# Design review: a minibinder against a Bacillus DinB-like protein

The starting design was a helical, 87-residue minibinder set against a DinB-like domain-containing protein from an unclassified Bacillus. The target sequence may cover just one domain.

Target: MERNEIADHYTKYSEWLQSLKEMDETEWITPVSEGKWPPAAIISHIYFWDTFSLHERFPFIAKNAKLSPYPDFQEFNKEAEKFAASGISKEELLNKLLEIREEMKEFVNRQSDDMLDAPFYIGEHSLTLREYLADFTSHDLHHQEQIINCCR

Starting design: MVEEVIELFEDPEEAAEFFIEQLPEIHDSMYGAGLTLKATIEKAEELLEAIDRGEEGTEEKLRRILENIQAIFGNSVLRAVAEKKRQ

The two are predicted to dock like this:
Amino acid sequence: MERNEIADHYTKYSEWLQSLKEMDETEWITPVSEGKWPPAAIISHIYFWDTFSLHERFPFIAKNAKLSPYPDFQEFNKEAEKFAASGISKEELLNKLLEIREEMKEFVNRQSDDMLDAPFYIGEHSLTLREYLADFTSHDLHHQEQIINCCR
Amino acid sequence: MVEEVIELFEDPEEAAEFFIEQLPEIHDSMYGAGLTLKATIEKAEELLEAIDRGEEGTEEKLRRILENIQAIFGNSVLRAVAEKKRQ
Repeated sequence: MERNEIADHYTKYSEWLQSLKEMDETEWITPVSEGKWPPAAIISHIYFWDTFSLHERFPFIAKNAKLSPYPDFQEFNKEAEKFAASGISKEELLNKLLEIREEMKEFVNRQSDDMLDAPFYIGEHSLTLREYLADFTSHDLHHQEQIINCCR
Repeated sequence: MVEEVIELFEDPEEAAEFFIEQLPEIHDSMYGAGLTLKATIEKAEELLEAIDRGEEGTEEKLRRILENIQAIFGNSVLRAVAEKKRQ
């Protein structure tokens, strides 16, 4: 994924997140399909994982660095669900995510191409920040589809 | 927890087939793990090919796959696999 494609994604995704401020409050809390999360929980899930990346991944990425394992994803996601149901407003949750996304975009823009492609390790798996962000983009688009397809 | 998960399967072939089928569903549950999960699925596919060729050491290959999952995700992915298998 090229640097300009990463930047374009962050820009377009933030515009889409802003548009969710106009979403009906009933749709915001209604599961996108039976047994699935409502948009509120999906956005909280994105916020929690972005916070993990910004605080537990990005500061430690360096050539040949060994990074910590992922958190317990079942417990982590349950906390994100609780946060979405905590009484936080749609606008406040979206603003929190928009702020984190701006921080992530700024971090990426500060990285040289050499740092984007420097290998690091999680367990025995080698990856780069460029690859990590490509996976993020794919996951972002998946969640966007869930919300767009079920909710209007 | 590796040994617990191994014991849920009759043999390495059943385990590898299960990982290929079920690990993509876990991808939706966490950010930044897609390439790592894909690499794990590729190792499971390689294990199936080794089994088809009659290679030795397939039980050890399965163990290494699970140990690598544990090194990357802690016990959470192993727990999720066990939960899915027991259903």

The binder's loop from H27 to G32 placed Y31 among target H45, I46, W49, F136, H139, D140 and H143. Helix 3 began against target D135, helix 4 met target Y70 through I72 and F73, and helix 5 lay along target D72, F73 and Q74. Both chains had an F73.

All structures and binding outcomes here are computed predictions, unsupported by affinity measurements. Each mutant was made from the parent, meaning the best design up to that point, and all edits were to the binder.

## A71E

A71, in helix 4, only grazed target P69 and G123. With glutamate there, the mutant scored about level with the parent and was not kept. E71 rested on G123 but approached the negative charge of target E124, so packing and repulsion may have cancelled.

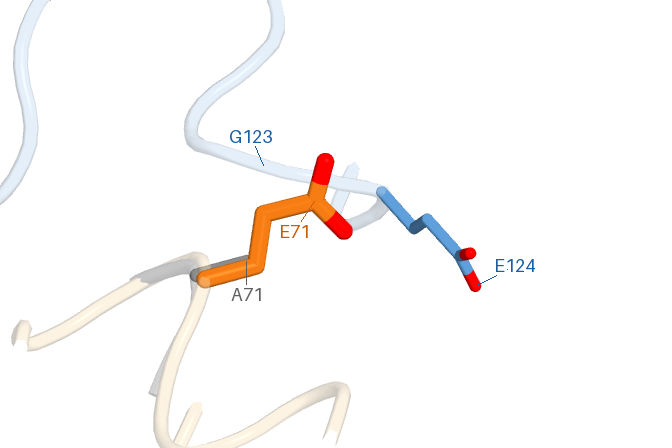
A71E beside target G123 and E124, with the old side chain gray, the new one orange and target residues blue. Here and below, any dashes link polar atoms that lie close in one sampled model; a bond that most other predictions lack is treated as absent in the text.

## G32M, A39I and S76A

The backbone of loop residue G32 hydrogen-bonded to target Y70 and D135, A39 in helix 3 brushed target H125, and S76 in helix 5 lay against target D72 and F73. The combined edits were predicted to be severely damaging and were dropped. No reliable placement emerged. Methionine may have crowded the close backbone approach that glycine allowed, but no edit could be blamed alone.

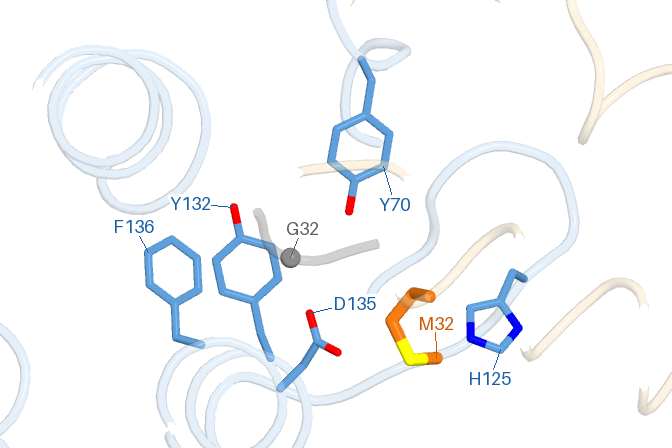
G32M laid onto the parent's pose, with target Y70, H125, Y132, D135 and F136.

## V77Y

V77, in helix 5, touched target F73. The tyrosine mutant was inferior by the score, so valine stayed. Y77 found no stable partner, and binder I26, H27 and M30 lost their respective contacts with target F73, D135 and W49. The large ring probably shifted the binder, at a cost that new contacts from binder D28 and L35 did not repay.

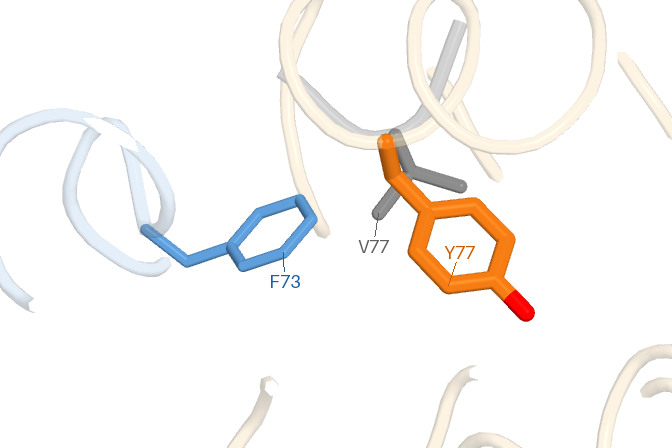
V77Y beside target F73.

## L35P

L35, near the start of helix 3, leaned on target E131. The predicted effect of proline was positive, and this mutant became the parent. P35 touched target L127 and D135 as well as E131, while binder A39 settled against target H125. Proline is often accepted in a helix's first turn, where its ring may have stiffened the backbone and fitted the surface more closely.

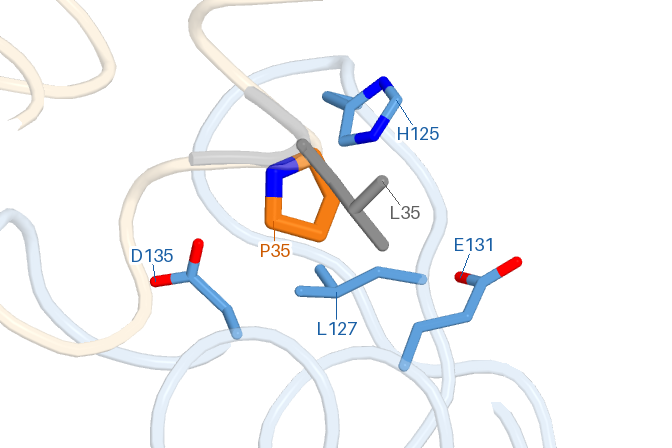
L35P with target H125, L127, E131 and D135.

## T36S, S76T and E83M

T36 in helix 3 touched target H125. In helix 5, S76 met target D72 and F73, and E83 hydrogen-bonded to target Q74. This mutant scored far below the parent and was discarded. Its binding arrangement was uncertain. Threonine's extra methyl group may have crowded position 76, although the other edits could also have contributed.

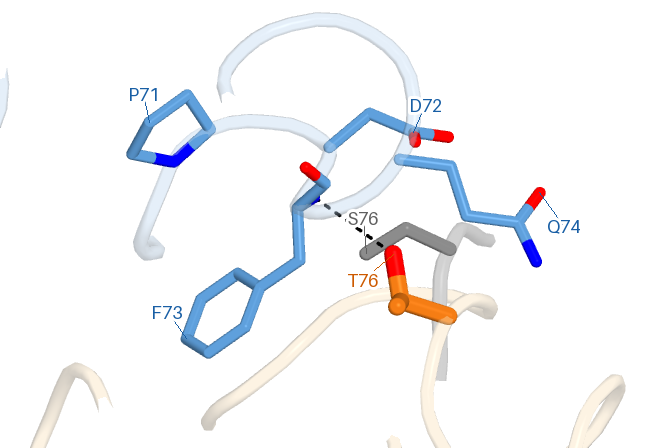
S76T with target P71, D72, F73 and Q74.

## A71E with P35 present

A71 still made only glancing contact with target P69 and G123. Glutamate was again predicted to be tolerated, without benefit, and was not retained. As before, it gained packing on G123 while approaching the like-charged target E124, plausibly an even trade.

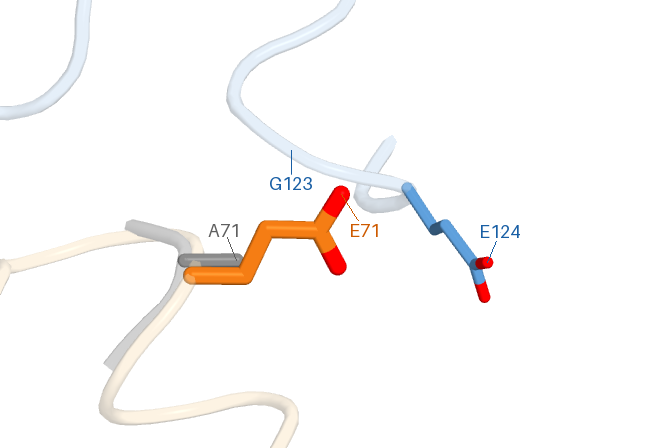
A71E near target G123 and E124.

## N68Q

In this parent, N68 of helix 4 scarcely reached target E124. Lengthening it to glutamine had a neutral predicted effect, and the parent stood. Q68 hydrogen-bonded to E124, but competition from water and the cost of ordering a longer side chain may have offset that bond.

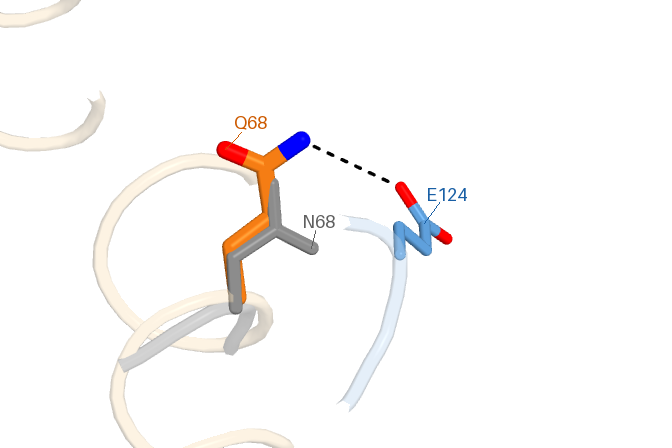
N68Q beside target E124.

## M30H

Loop residue M30 nestled against target W49 and F73, with a backbone hydrogen bond to target H139. Histidine was predicted to be damaging and was rejected. H30 kept those contacts and added target Y70, while binder N68 engaged target E124, so the contacts did not explain the decline. Flexible, nonpolar methionine may suit these aromatic neighbours better than a polar ring.

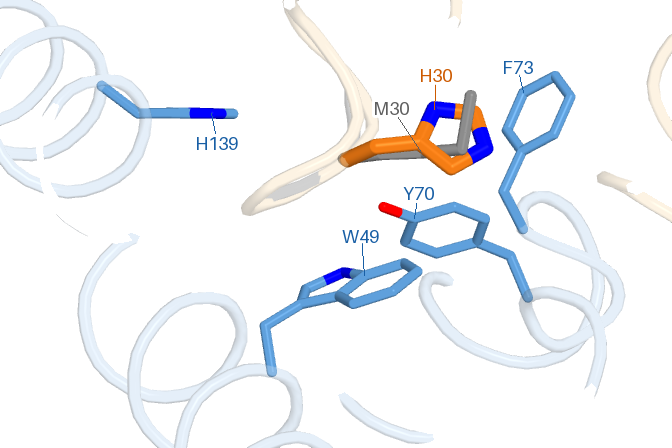
M30H among target W49, Y70, F73 and H139.

## S76Y

S76 sat against target D72 and F73. Tyrosine was far inferior by the score and was not adopted. Y76 met target P71 and D72, leaving F73, and binder R79 and E83 both lost hydrogen bonds to target Q74. The bulky ring seems to have displaced helix 5.

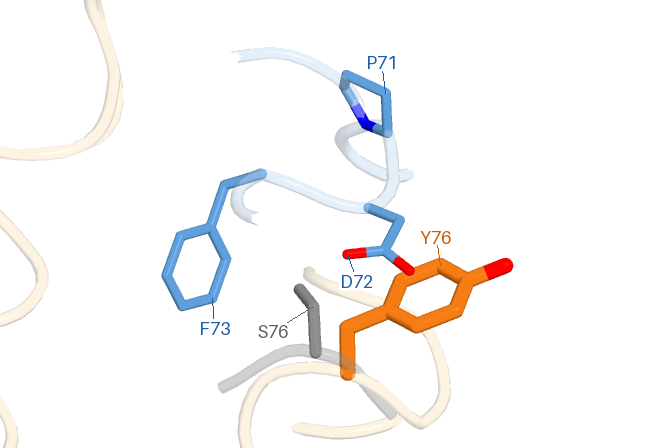
S76Y with target P71, D72 and F73.

## R64K

R64, in helix 4, formed a salt bridge with target E124. The lysine mutant scored much like the parent, which was retained. K64 held no persistent target contact, suggesting that the bridge contributed little.

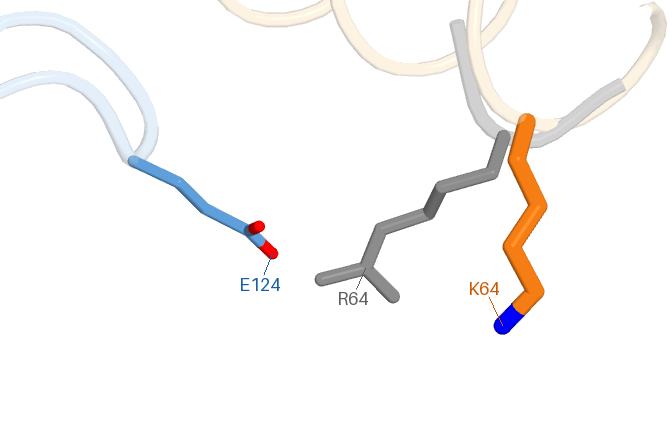
R64K near target E124.

## V77N

V77 offered a small nonpolar surface to target F73. With asparagine, the mutant scored below the parent and was set aside. Binder N77 still touched that ring and hydrogen-bonded to the backbone of target P71 and F73. Despite further gains at binder M30 and N68, S76 lost target F73, and R79 lost its links to target D72 and Q74. Satisfying the amide may have pulled helix 5 out of position.

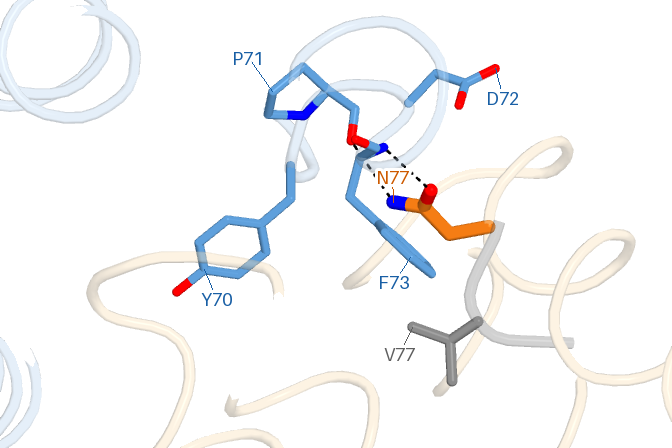
V77N with target Y70, P71, D72 and F73.

## E83D

E83 reached from helix 5 to hydrogen-bond with target Q74. Shortening it was predicted to be tolerated, and the parent remained unchanged. D83 had no lasting target contact, so this bond was probably dispensable.

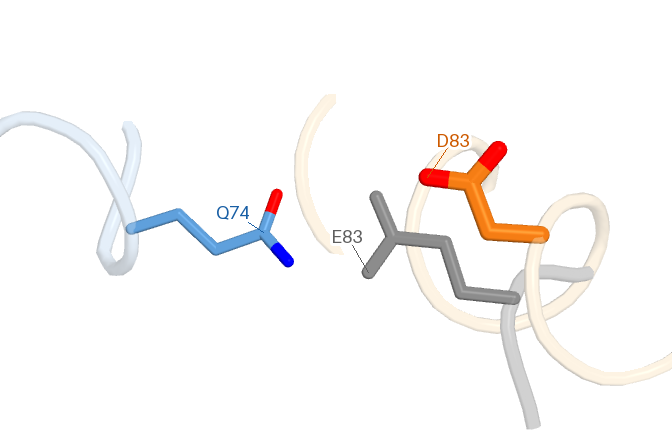
E83D near target Q74.

## F73M

The binder's F73, in helix 4, lay against target Y70. The predicted effect of methionine was strongly negative, and phenylalanine stayed. M73 merely skimmed target Y70 and P71. A flexible chain apparently could not replace the broad aromatic surface.

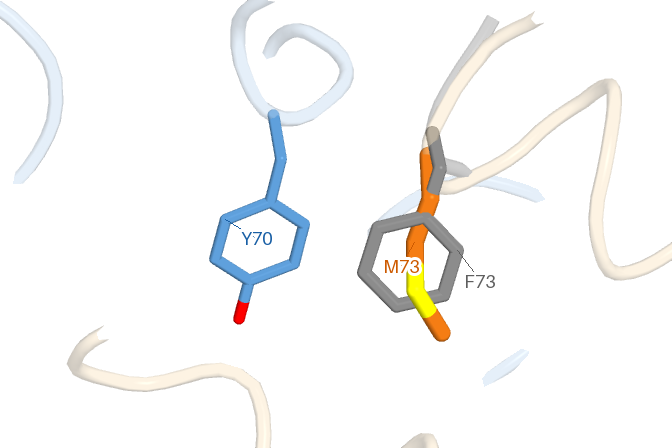
Binder F73M beside target Y70.

## S76M

Small S76 fitted against target D72 and F73. The methionine mutant scored far below the parent and was dropped. It could not be placed on the target with confidence. Together with S76Y, this suggested little room for a large side chain, even a flexible one.

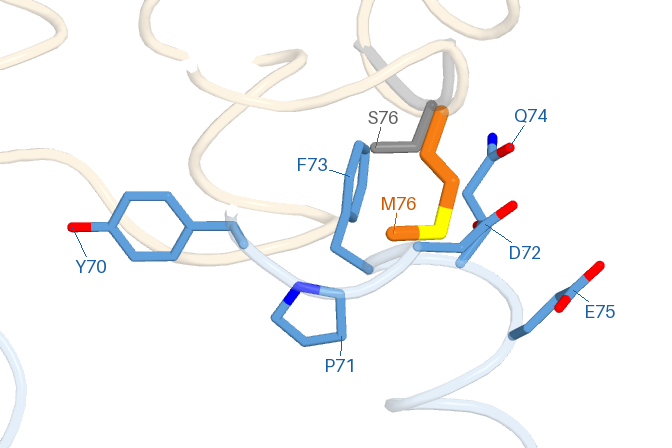
S76M laid onto the parent's pose, with target residues Y70 through E75.

## H27Y, F73G and E83I

Loop residue H27 hydrogen-bonded to target D135, binder F73 touched target Y70, and E83 bonded to target Q74. Changing all three was predicted to be highly damaging, and none was kept. No dependable complex emerged. Removing the F73 ring was a plausible cause, given F73M, but its share was not isolated.

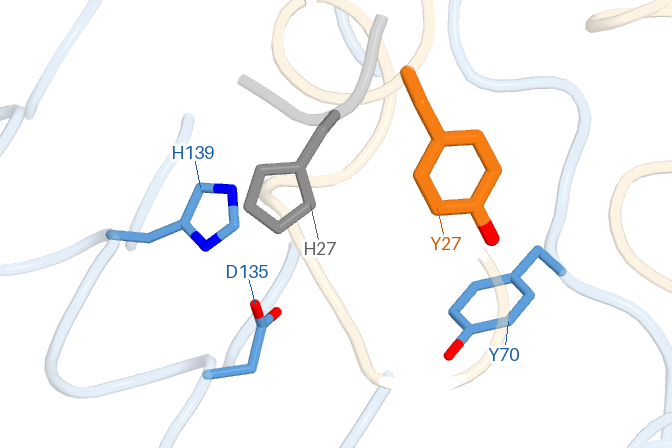
H27Y laid onto the parent's pose, with target Y70, D135 and H139.

## I26V, Y31I and E83L

I26 in helix 2 touched target F73, Y31 filled its pocket and hydrogen-bonded to target D140, and E83 bonded to target Q74. The mutant was inferior by the score and went no further. V26 kept its contact, whereas L83 and binder R79 lost Q74. I31 met target H45, I46, W49, F136 and H139 but no longer reached D140 or H143. Losing tyrosine's length and hydroxyl may have mattered, though the edits were not separated.

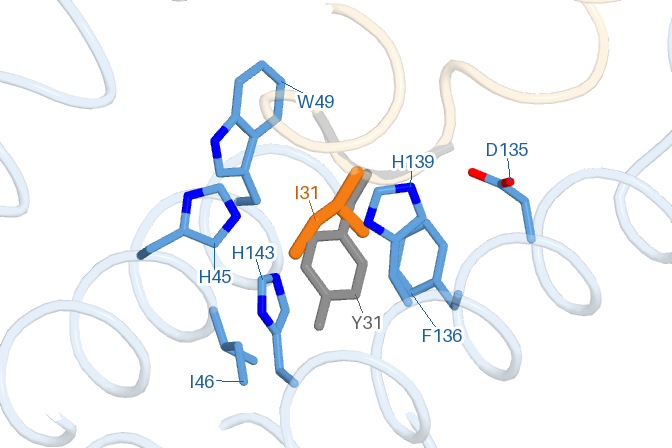
Y31I among target H45, I46, W49, D135, F136, H139 and H143.

## F73V

Binder F73 presented its ring to target Y70. Valine left the mutant far inferior by the score, and it was rejected. V73 still touched Y70, as binder M30 now did, while A39 lost target H125. These modest changes hardly explained so large a drop. As with methionine, nonpolar character without the ring's size and shape seemed insufficient.

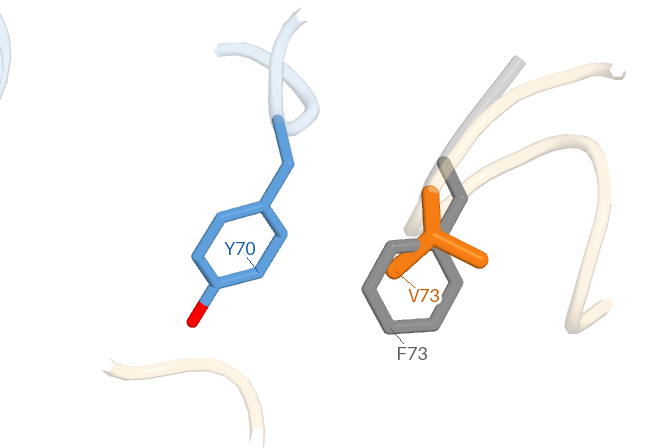
Binder F73V beside target Y70.

## S29E, T36A and A71E

Loop residue S29 touched target F73 and made a backbone hydrogen bond to target N77. T36 rested on target H125, and A71 grazed target P69 and G123. Together the edits were predicted to be advantageous, and all three entered the parent.

E29 preserved serine's contacts, and E71 lay near the like-charged target E124. A36 added a backbone hydrogen bond to H125, which now met binder I72 instead of A39, and binder M30 gained target Y70. The smaller alanine may have let H125 approach more closely. A71E had been neutral alone, which pointed toward the other edits or the combination.

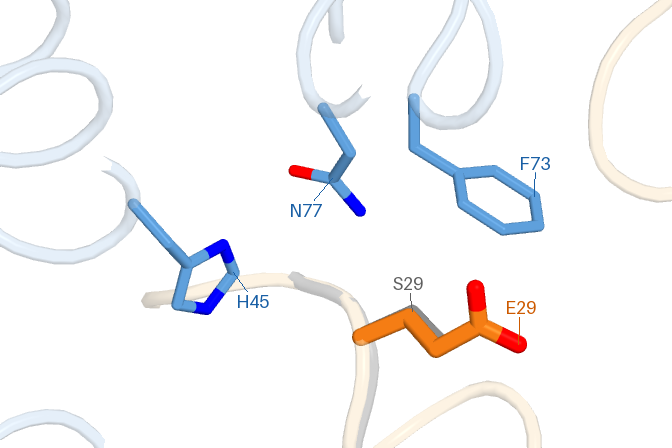
S29E with target H45, F73 and N77.

## G34R

G34, early in helix 3, hydrogen-bonded through its backbone to target D135. The arginine mutant was superior by the score and became the parent. R34 lay against D135 and hydrogen-bonded to target S138. Binder D28, E29 and Y31 gained hydrogen bonds to target H142, N77 and Y70 respectively, while H27 and M30 lost theirs to target D135 and H139. Arginine probably helped by covering more surface and bringing positive charge to an acidic region.

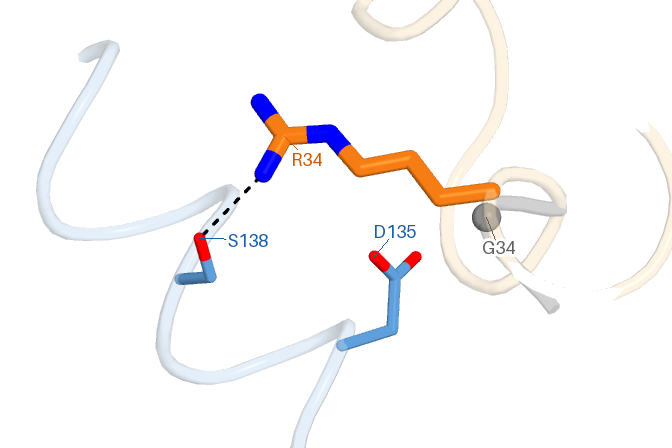
G34R with target D135 and S138.

## The design carrying S29E, G34R, L35P, T36A and A71E

The best design overall scored far above the start, and its interface was predicted with confidence.

Final design: MVEEVIELFEDPEEAAEFFIEQLPEIHDEMYGARPALKATIEKAEELLEAIDRGEEGTEEKLRRILENIQEIFGNSVLRAVAEKKRQ

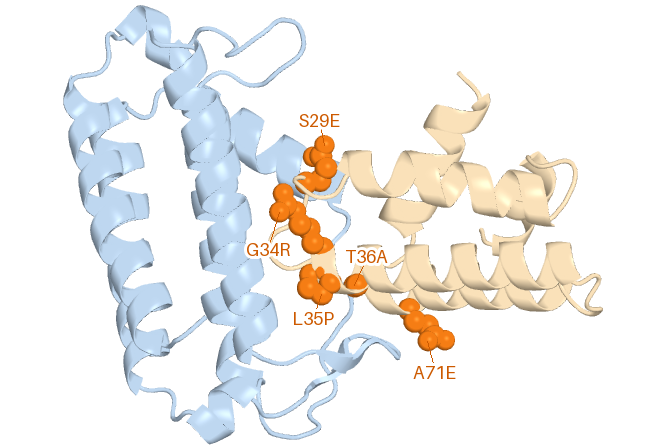
The whole final complex, with the target pale blue, the binder pale orange and side chains that differ from the start as orange spheres.

## What this target wants from a binder

The predictions favor a loop with nonpolar M30 against target W49 and F73, and with Y31 reaching through its pocket to target D140. G32 holds the backbone close to target Y70 and D135, although it and Y31 were only altered alongside other edits. In helix 3, they favor R34 and P35 against target D135. Small A36 beside target H125 was favored in combination with E29 and E71.

They also favor an aromatic ring at binder position 73 against target Y70, a small serine at 76, and a compact, nonpolar valine at 77 against target F73. The changes to avoid are loss of that binder ring, bulk at 76, large or polar replacements at 77, and histidine at 30. Polar contacts from binder positions 64, 68 and 83 made little predicted difference, so close fit around target Y70, F73 and D135 deserves priority over extra bonds to target E124 or Q74.